The starting design is an antibody Fv that lies across a largely helical surface of a Mutator family transposase from Methylobacterium durans, possibly a single domain of that protein. All structures and binding outcomes here are computed, and none is measured.

Target: MTPATRCSRTIEHLSALTTSDVAHRVVQALDELEDAYPDRSDRVIAMEDVLQTFVRSRAGKERKAPFARFVYVTINRRLSVVR

Starting design: VH: DVQLQESGPSLVKPSQTLSLTCSVTGDSIDDGFWSWIRKFPGNRLEYMGYVFDDEIKFYNPSLKSRISITRDTSKNQYYLDLNSVTTEDTATYYCANLFEYYWGQGTLVTVSA VL: DIVLTQSPATLSVTPGNSVSLSCRASQSVFQAVHWYQQKSHESPRLLIKFTSQSVSGIPSRFSGSGSGTDFTLSINSVETEDFGMYFCQQDRRLPYTFGGGTKLEIK

The predicted pose of the binder on its target:
């Protein structure tokens, strides 16, 4: 299982939770994804794969939901830093 | 133009709760990472946490369970509550959004018996 | 937590000379370092974002460089309005952290 697939599965799992710490755990999953790719080009590809997977997911399609907005803003911030 | 303004007491007694308000004009707080940051005597800055949504927040573990950050989108305000303060909580408190690079002017809060 | 170590703590300079301020991270923060100036009784003012990106309204004498763990803010031909505190800040990992600051003062 690739780090990108693991990250996407973690975010999907977190989308079903109602605890107040899901934001922290999303951030941790993204940190671990980026740590797996010391090369910048590989990090961009992996992060975009996670973003595209989330866009297509049930949780990601709920664009106005707080969890989806948080994940979109957070991933997009990471992409602007890496790019 | 976006402006952030802190308000609240300048003096708090030990063991009390420090409560501050950040009033935001020129942008909506509905989205974004609306944060509190404090600067201690000696110029050390500490990131305290953010509120992104009523259910989505981050608190610096250094503050343990003493911190609460909440918001009222109808007033375009967000709040800091810091419980059980000691003199070590004396600092200048800033509201901020670090991703948009917004900062308030800061408010000095002194914790003294 | 990621520790940002700034050096020197105080830098005395004659206006017109150039200076460099150092910020070192305890672990890689990629390019996620931002530089702020803070004068007495003012809020922090963003100078450089993402290591080296310019900020609208900031004089071109301010520039940034570095990557990973070592970062530098350069001020070419320091002016009298540049005196004050300078902080680096990382937003790679929560909690976000700040350097201890460099005080730039007139020699």
């Amino acid at each position: 299982m690739t780090p990108a697939t693991r990250c996407s599965r973690t975010i999907e799992h977190l989308s079903a939770l109602t605890t107040s710490d899901v934001a922290h755990r999303v951030v941790q999953a993204l940190d671990e994804l980026e740590d797996a790719y010391p090369d910048r080009s590989d990090r961009v590809i992996a992060m975009e794969d996670v973003l595209q997977t989330f866009v297509r997911s049930r949780a990601g399609k709920e664009r106005k939901a707080p969890f989806a907005r948080f994940v979109y803003v957070t991933i997009n911030r990471r992409l602007s830093v890496v790019r | 133009d976006v402006q952030l303004q802190e308000s609240g007491p300048s003096l708090v007694k030990p063991s009390q709760t420090l409560s501050l308000t950040c009033s935001v004009t020129g942008d909506s707080i509905d989205d974004g990472f609306w944060s509190w940051i404090r600067k201690f005597p000696g110029n050390r800055l500490e990131y305290m946490g953010y509120v992104f949504d009523d259910e989505i927040k981050f608190y610096n573990p250094s503050l343990k369970s003493r911190i609460s950050i909440t918001r009222d989108t109808s007033k375009n305000q967000y709040y800091l509550d810091l419980n059980s303060v000691t003199t070590e909580d004396t600092a200048t408190y800033y509201c901020a959004n670090l991703f948009e690079y917004y900062w308030g002017q800061g408010t000095l809060v002194t914790v003294s018996a | 937590d990621i520790v940002l170590t700034q050096s020197p703590a105080t830098l005395s300079v004659t206006p017109g000379n150039s200076v460099s301020l150092s910020c070192r991270a305890s672990q890689s923060v990629f390019q996620a370092v931002h530089w702020y100036q803070q004068k007495s009784h003012e809020s922090p003012r963003l100078l450089i974002k993402f290591t080296s990106q310019s900020v609208s309204g900031i004089p071109s004498r301010f520039s940034g460089s570095g990557s990973g763990t070592d970062f530098t803010l350069s001020i070419n031909s320091v002016e009298t309005e540049d005196f004050g505190m300078y902080f680096c800040q990382q937003d790679r990992r929560l909690p976000y952290t700040f350097g201890g600051g460099t005080k730039l003062e007139i020699k």

Numbering is sequential along each chain. Heavy-chain Phe33, Tyr50, Phe52 and Ile56 gather around target Phe70, while heavy-chain Asp31 and Asp53 form salt bridges with target Arg69. Target Arg77 lies between the chains, held by heavy-chain Phe99 and Tyr101 and light-chain Phe50 and Asp91. Light-chain Phe30, Arg92 and Arg93 face the target's acidic stretch of Asp31, Glu34 and Asp35.

## Heavy-chain 31

What does heavy-chain D31N, an acid turned into its amide, do in CDR-H1?

Prediction: The candidate underperforms the starting design in silico by a wide margin. The aspartate rests against target Arg69 and forms a salt bridge with it, whereas the candidate has no reliable pose. Asparagine keeps the size, so the missing charge is the likely cause.

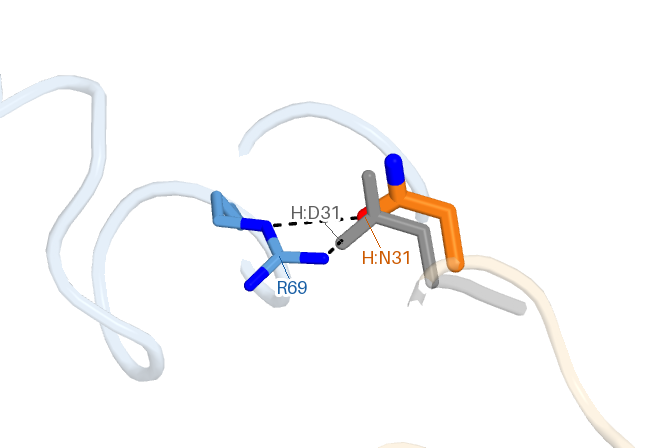
Heavy-chain D31N beside target Arg69, with the old side chain gray, the new one orange and target residues blue. Here and below, any dashes link polar atoms that lie close in one sampled model; only those that persist from model to model count as bonds in the text.

## Light-chain 50

How does CDR-L2 respond when light-chain F50S trades a ring for a small polar group?

Prediction: This candidate outperforms in silico and becomes the working design. Phenylalanine lies against target Arg77 and Val81; serine touches only Val81. Light-chain Gln31 gains a hydrogen bond to target Arg43, while light-chain Arg92 loses its salt bridge to target Glu34. The smaller residue may let the light chain settle more comfortably.

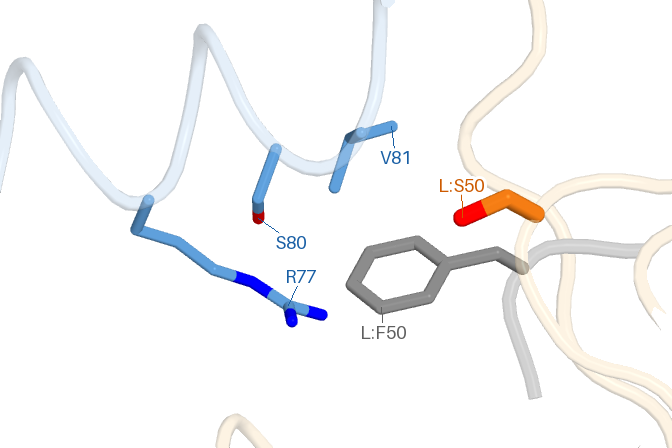
Light-chain F50S with target Arg77, Ser80 and Val81.

## Heavy-chain 52

How much difference does the added hydroxyl of heavy-chain F52Y make in CDR-H2?

Prediction: In silico, the candidate falls far below the working design. The phenylalanine nestles against target Arg69, Phe70 and Val73, and tyrosine yields no dependable pose. This mostly nonpolar site may offer the hydroxyl neither room nor a partner.

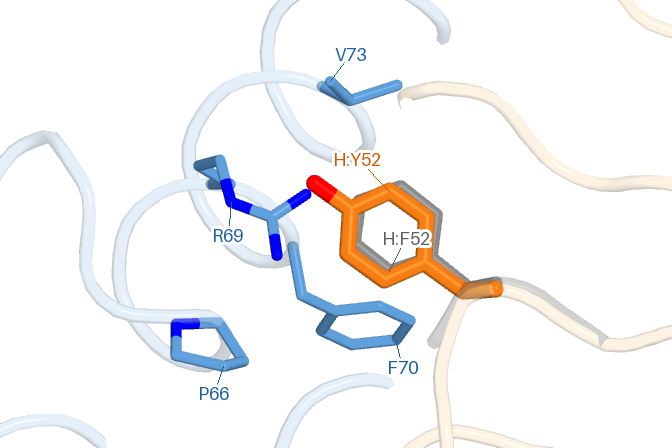
Heavy-chain F52Y, laid onto the earlier design's pose, with target Pro66, Arg69, Phe70 and Val73.

## Light-chain 91

What follows from light-chain D91L, which puts a hydrocarbon in place of an acid in CDR-L3?

Prediction: The candidate underperforms in silico. The aspartate's salt bridge to target Arg77 disappears, and leucine finds no lasting contact. Heavy-chain Phe99 and Tyr101 also lose their hydrogen bonds to that arginine. Heavy-chain Glu100 pairs with it instead, and light-chain Ser50 and Gln53 bond to the target's backbone, but these gains apparently do not repay the disrupted network.

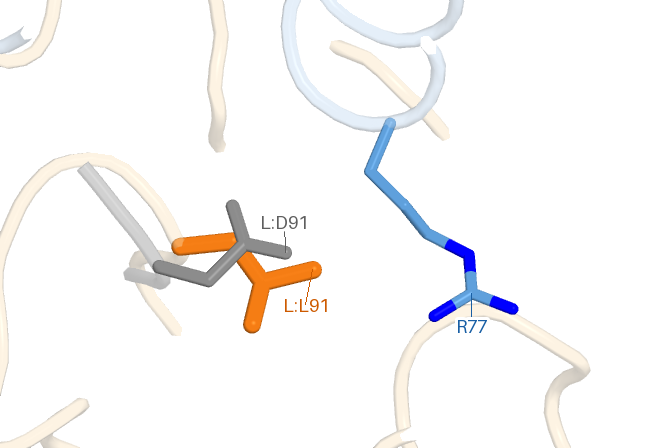
Light-chain D91L with target Arg77.

## Heavy-chain 56 and 101, light-chain 32 and 91

What happens when heavy-chain I56T and Y101F join light-chain A32L and D91E?

Prediction: Together they underperform badly in silico. No credible pose emerges. Threonine offers less nonpolar surface than the isoleucine lying on target Pro66 and Phe70, and leucine enlarges an alanine that grazes target Val81. At target Arg77, phenylalanine lacks the tyrosine's hydroxyl, and glutamate lengthens the salt-bridge partner. No single replacement can be blamed.

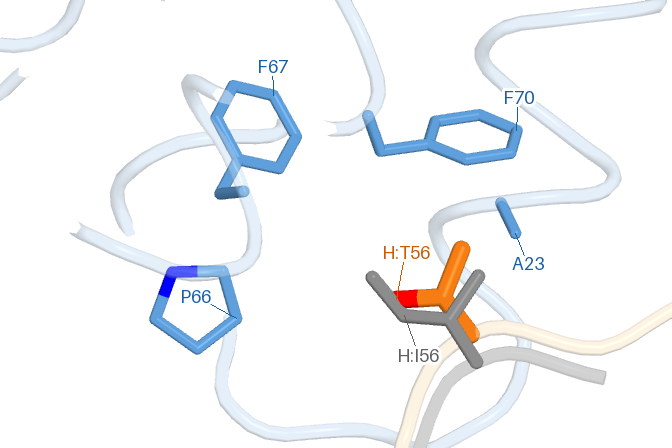
Heavy-chain I56T with target Ala23, Pro66, Phe67 and Phe70.

## Heavy-chain 33 and 53, light-chain 30 and 93

Where do heavy-chain F33N and D53N, with light-chain F30H and R93K, leave the design?

Prediction: The candidate is about level in silico, and the working design stays. Heavy-chain Asn33 gives up the ring's contacts with target Phe70 and Val73, and heavy-chain Asn53 loses the salt bridge to target Arg69. Light-chain His30, however, still lies on target Glu34 and Arg43, and light-chain Lys93 keeps the salt bridge to target Asp35. New packing elsewhere, including heavy-chain Phe99 on target Val73, may offset the losses.

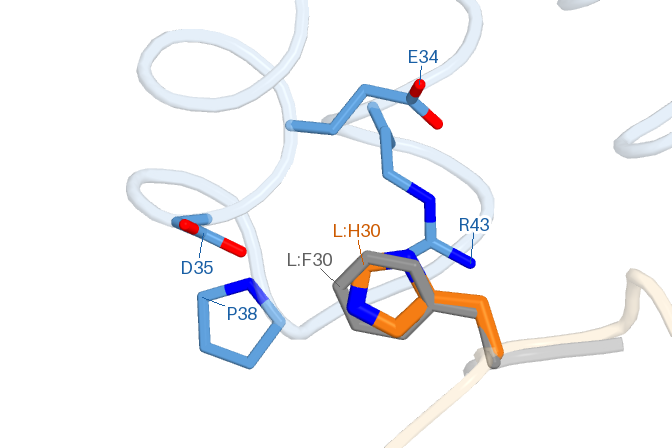
Light-chain F30H with target Glu34, Asp35, Pro38 and Arg43.

## Heavy-chain 99 and 101, light-chain 30 and 31

How do heavy-chain F99R and Y101F fare alongside light-chain F30G and Q31E?

Prediction: They fare far worse in silico than the working design. The heavy-chain replacements put a positive charge beside target Arg77 and remove a hydroxyl that bonds to it. In the light chain, glycine strips the ring from target Glu34 and Arg43, and glutamate alters Arg43's hydrogen-bond partner. Without a trustworthy pose, these effects cannot be separated.

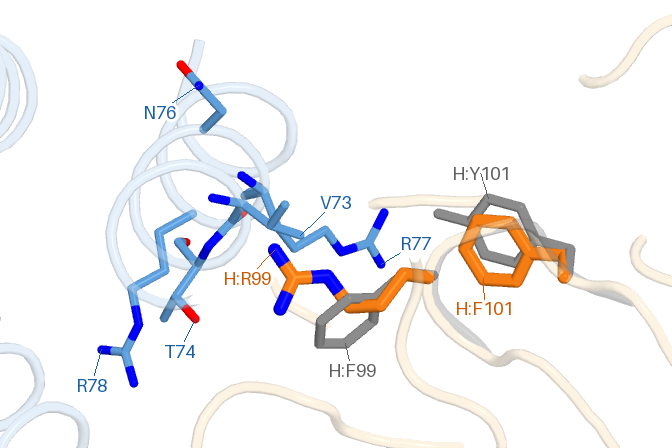
Heavy-chain F99R and Y101F, laid onto the earlier design's pose, with target Val73, Thr74, Asn76, Arg77 and Arg78.

## Heavy-chain 33 and 101, light-chain 50 and 53

What comes of heavy-chain F33L and Y101E combined with light-chain S50F and Q53W?

Prediction: This combination underperforms heavily in silico. It has no convincing pose. The heavy chain loses a ring on target Phe70 and Val73, and the tyrosine that bonds to target Arg77. The light chain gains bulk near target Ser80 and Val81. Restoring its Phe50 undoes an earlier gain, but the other replacements may matter as much.

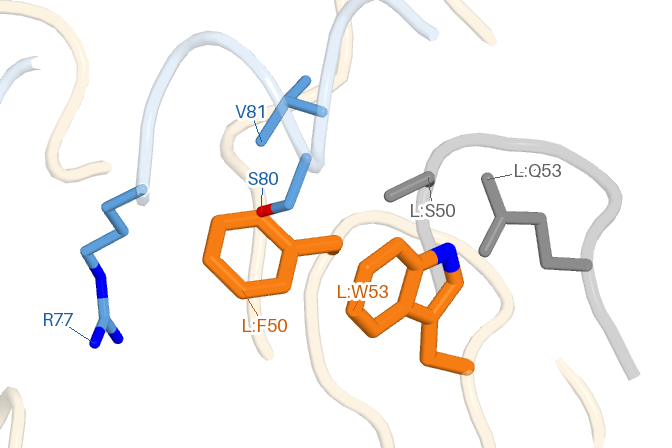
Light-chain S50F and Q53W with target Arg77, Ser80 and Val81.

## Light-chain 32

What is the effect of a phenyl ring added to CDR-L1 by light-chain A32F?

Prediction: The result is a steep drop in silico. Alanine only brushes target Val81, and the phenylalanine candidate has no reliable pose. The contacts do not explain why, though a purely nonpolar ring may be a poor match for nearby target Glu34 and Arg78.

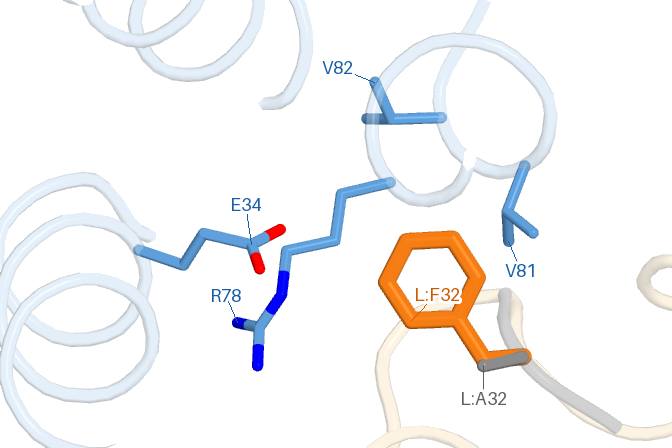
Light-chain A32F, laid onto the earlier design's pose, with target Glu34, Arg78, Val81 and Val82.

## Light-chain 30, glycine

What does light-chain F30G do on its own?

Prediction: Alone, it underperforms severely in silico. The phenylalanine lies against target Glu34 and Arg43, and with glycine no dependable pose is found. Glycine probably leaves a gap and may loosen CDR-L1. This replacement could be enough to account for the earlier combination that contains it.

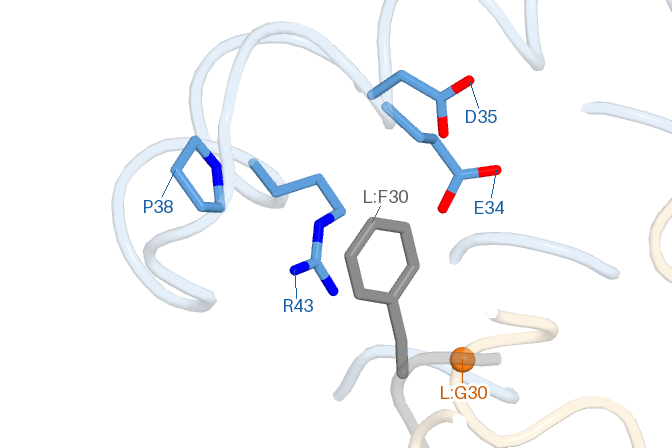
Light-chain F30G with target Glu34, Asp35, Pro38 and Arg43.

## Heavy-chain 30 and 99, light-chain 31 and 94

How does a candidate with heavy-chain D30E and F99E and light-chain Q31I and L94Y compare?

Prediction: It trails the working design by a long way in silico. Its placement is uncertain. The old heavy-chain residues bond through backbone atoms to target Arg69 and Arg77, so an acid near an arginine need not add anything. Isoleucine cannot make the glutamine's hydrogen bond to target Arg43, and tyrosine enlarges a leucine that skims target Val27. The cause remains unresolved.

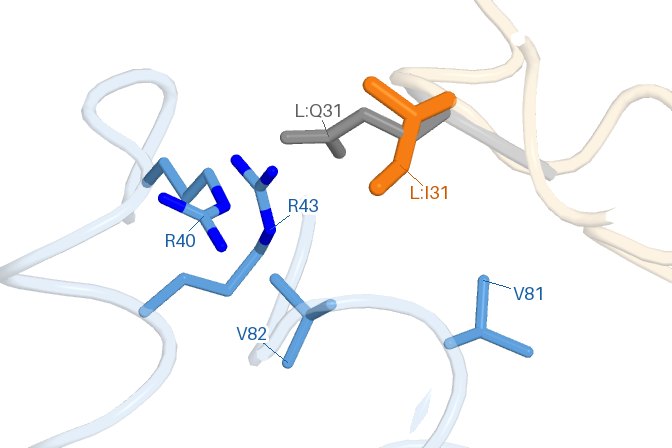
Light-chain Q31I, laid onto the earlier design's pose, with target Arg40, Arg43, Val81 and Val82.

## Light-chain 30, isoleucine

And what of light-chain F30I, which offers a branched hydrocarbon?

Prediction: The candidate greatly underperforms in silico. No credible pose replaces the phenylalanine's packing on target Glu34 and Arg43. Since histidine keeps those contacts in a combined candidate, while glycine and isoleucine each fare poorly, the site seems to want a flat ring more than hydrophobicity alone.

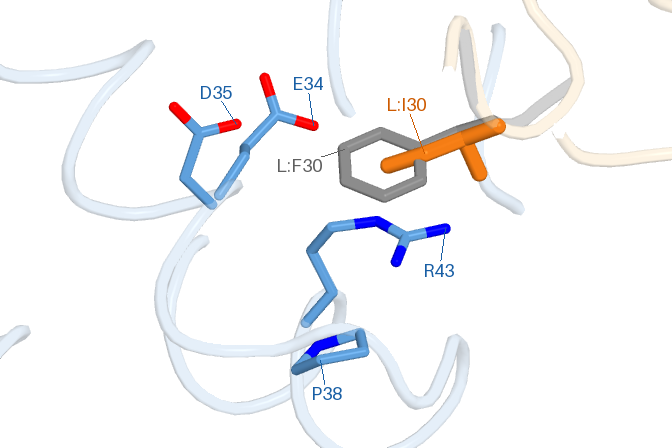
Light-chain F30I, laid onto the earlier design's pose, with target Glu34, Asp35, Pro38 and Arg43.

## Heavy-chain 55 and 101, light-chain 32 and 93

What do heavy-chain E55L and Y101L do together with light-chain A32K and R93S?

Prediction: In silico, they underperform by a large margin. The candidate finds no convincing placement. The heavy-chain glutamate and light-chain alanine have only glancing contacts, with target Ser20 and Val81 respectively. The other replacements remove a hydrogen bond to target Arg77 and a salt bridge to target Asp35, both plausible but unproven causes.

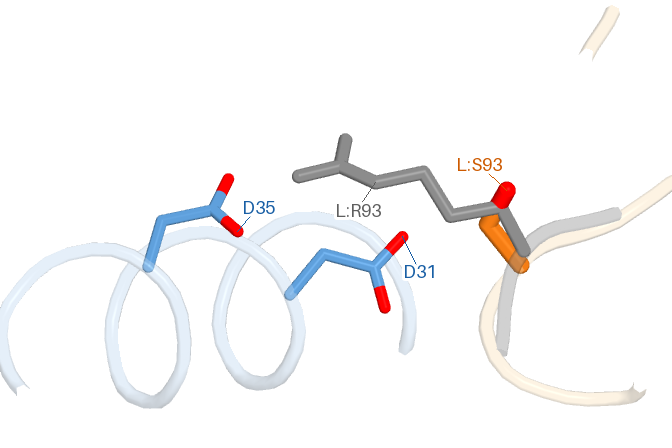
Light-chain R93S, laid onto the earlier design's pose, with target Asp31 and Asp35.

## Heavy-chain 50

How does CDR-H2 take the smaller side chain of heavy-chain Y50V?

Prediction: The candidate lands far behind in silico. In the working design the tyrosine only grazes target Phe70, yet valine leaves no reliable pose. Direct contacts do not explain so large a loss; the ring may support neighboring binder residues.

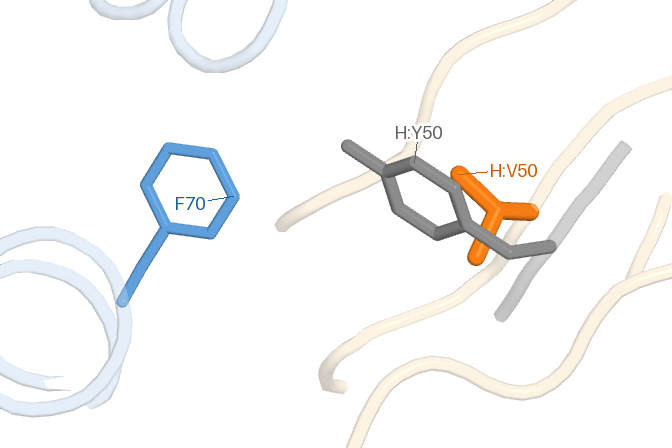
Heavy-chain Y50V with target Phe70.

## Light-chain 34

What happens when light-chain H34E brings a negative charge into CDR-L1?

Prediction: The candidate outperforms in silico and takes over as the working design. Histidine makes only slight contact with target Arg77, and glutamate makes no persistent target contact. Instead, light-chain Gln31 and Ser50 now meet target Val82, with the serine bonding to its backbone. Hydrogen bonds are lost from heavy-chain Tyr101 to target Arg77 and from light-chain Gln31 to target Arg43. The benefit seems indirect, perhaps a shift toward the target's C-terminal end.

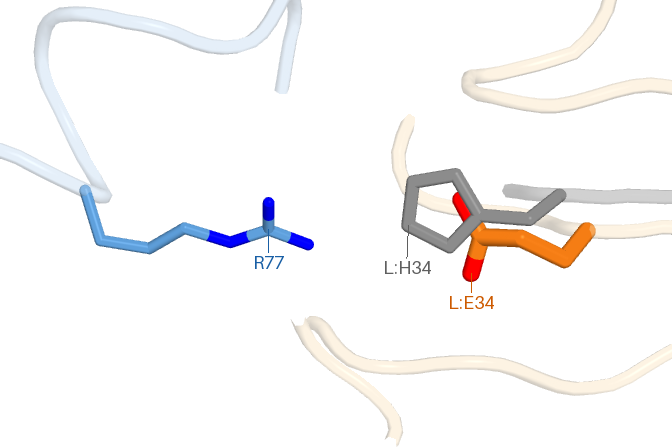
Light-chain H34E with target Arg77.

## Heavy-chain 99, light-chain 31, 32 and 34

What results from heavy-chain F99Q with light-chain Q31E, A32Y and the reversal E34H?

Prediction: This set outperforms the working design in silico and is carried forward. Light-chain Tyr32, replacing an alanine that touches target Arg83, lies against target Glu34, Arg78, Val81 and Val82 and hydrogen-bonds to that glutamate. Its hydroxyl may supply what phenylalanine lacks, although the surrounding residues differ too. Light-chain Glu31 leaves target Val82 and Arg83 to rest on Arg40 and form a salt bridge with Arg43.

Heavy-chain Gln99 keeps its position's packing on target Arg77 and adds a backbone hydrogen bond. Light-chain His34 and heavy-chain Tyr101 also bond to that arginine, while light-chain Ser50 returns from target Val82 to Val81. The credit belongs to the replacements jointly.

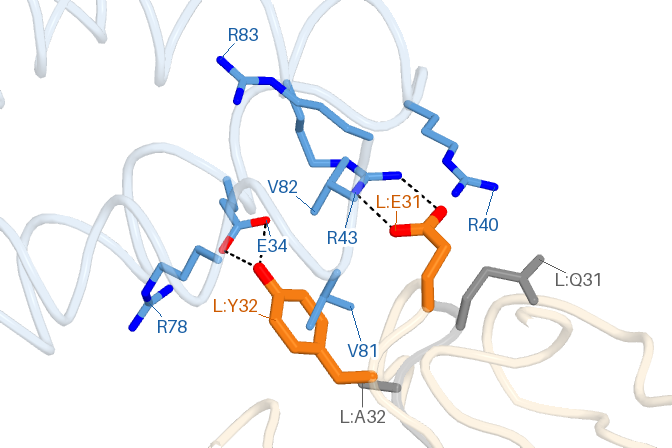
Light-chain A32Y and Q31E with target Glu34, Arg40, Arg43, Arg78, Val81, Val82 and Arg83.

## What the target wants

That candidate is the best overall. It carries heavy-chain F99Q and light-chain Q31E, A32Y and F50S, far outperforms the starting design in silico, and has a confidently predicted interface.

Final design: VH: DVQLQESGPSLVKPSQTLSLTCSVTGDSIDDGFWSWIRKFPGNRLEYMGYVFDDEIKFYNPSLKSRISITRDTSKNQYYLDLNSVTTEDTATYYCANLQEYYWGQGTLVTVSA VL: DIVLTQSPATLSVTPGNSVSLSCRASQSVFEYVHWYQQKSHESPRLLIKSTSQSVSGIPSRFSGSGSGTDFTLSINSVETEDFGMYFCQQDRRLPYTFGGGTKLEIK

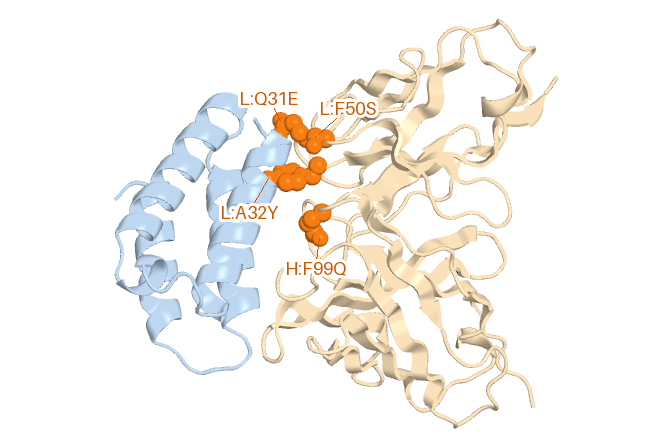
The whole final complex, with the target pale blue, the binder pale orange and side chains that differ from the start as orange spheres.

The predictions favor acids facing target Arg69, especially heavy-chain Asp31, and a nonpolar cover for target Phe70 and Val73, built around heavy-chain Phe52 with Tyr50 retained nearby. They favor surrounding target Arg77 with polar partners: light-chain Asp91 for charge, with light-chain His34 and heavy-chain Gln99 and Tyr101 for hydrogen bonds.

In the light chain, they favor a flat ring at 30, a small residue such as serine at 50, and positive side chains at 92 and 93 facing target Asp31 and Asp35. Light-chain Glu31 and Tyr32 suit the mixed charged and nonpolar surface from target Arg43 to Val82, though their support comes only from a combination.

The predictions argue against neutralizing heavy-chain Asp31 or light-chain Asp91, adding a hydroxyl to heavy-chain Phe52, removing the rings of heavy-chain Tyr50 or light-chain Phe30, and introducing phenylalanine alone at light-chain 32.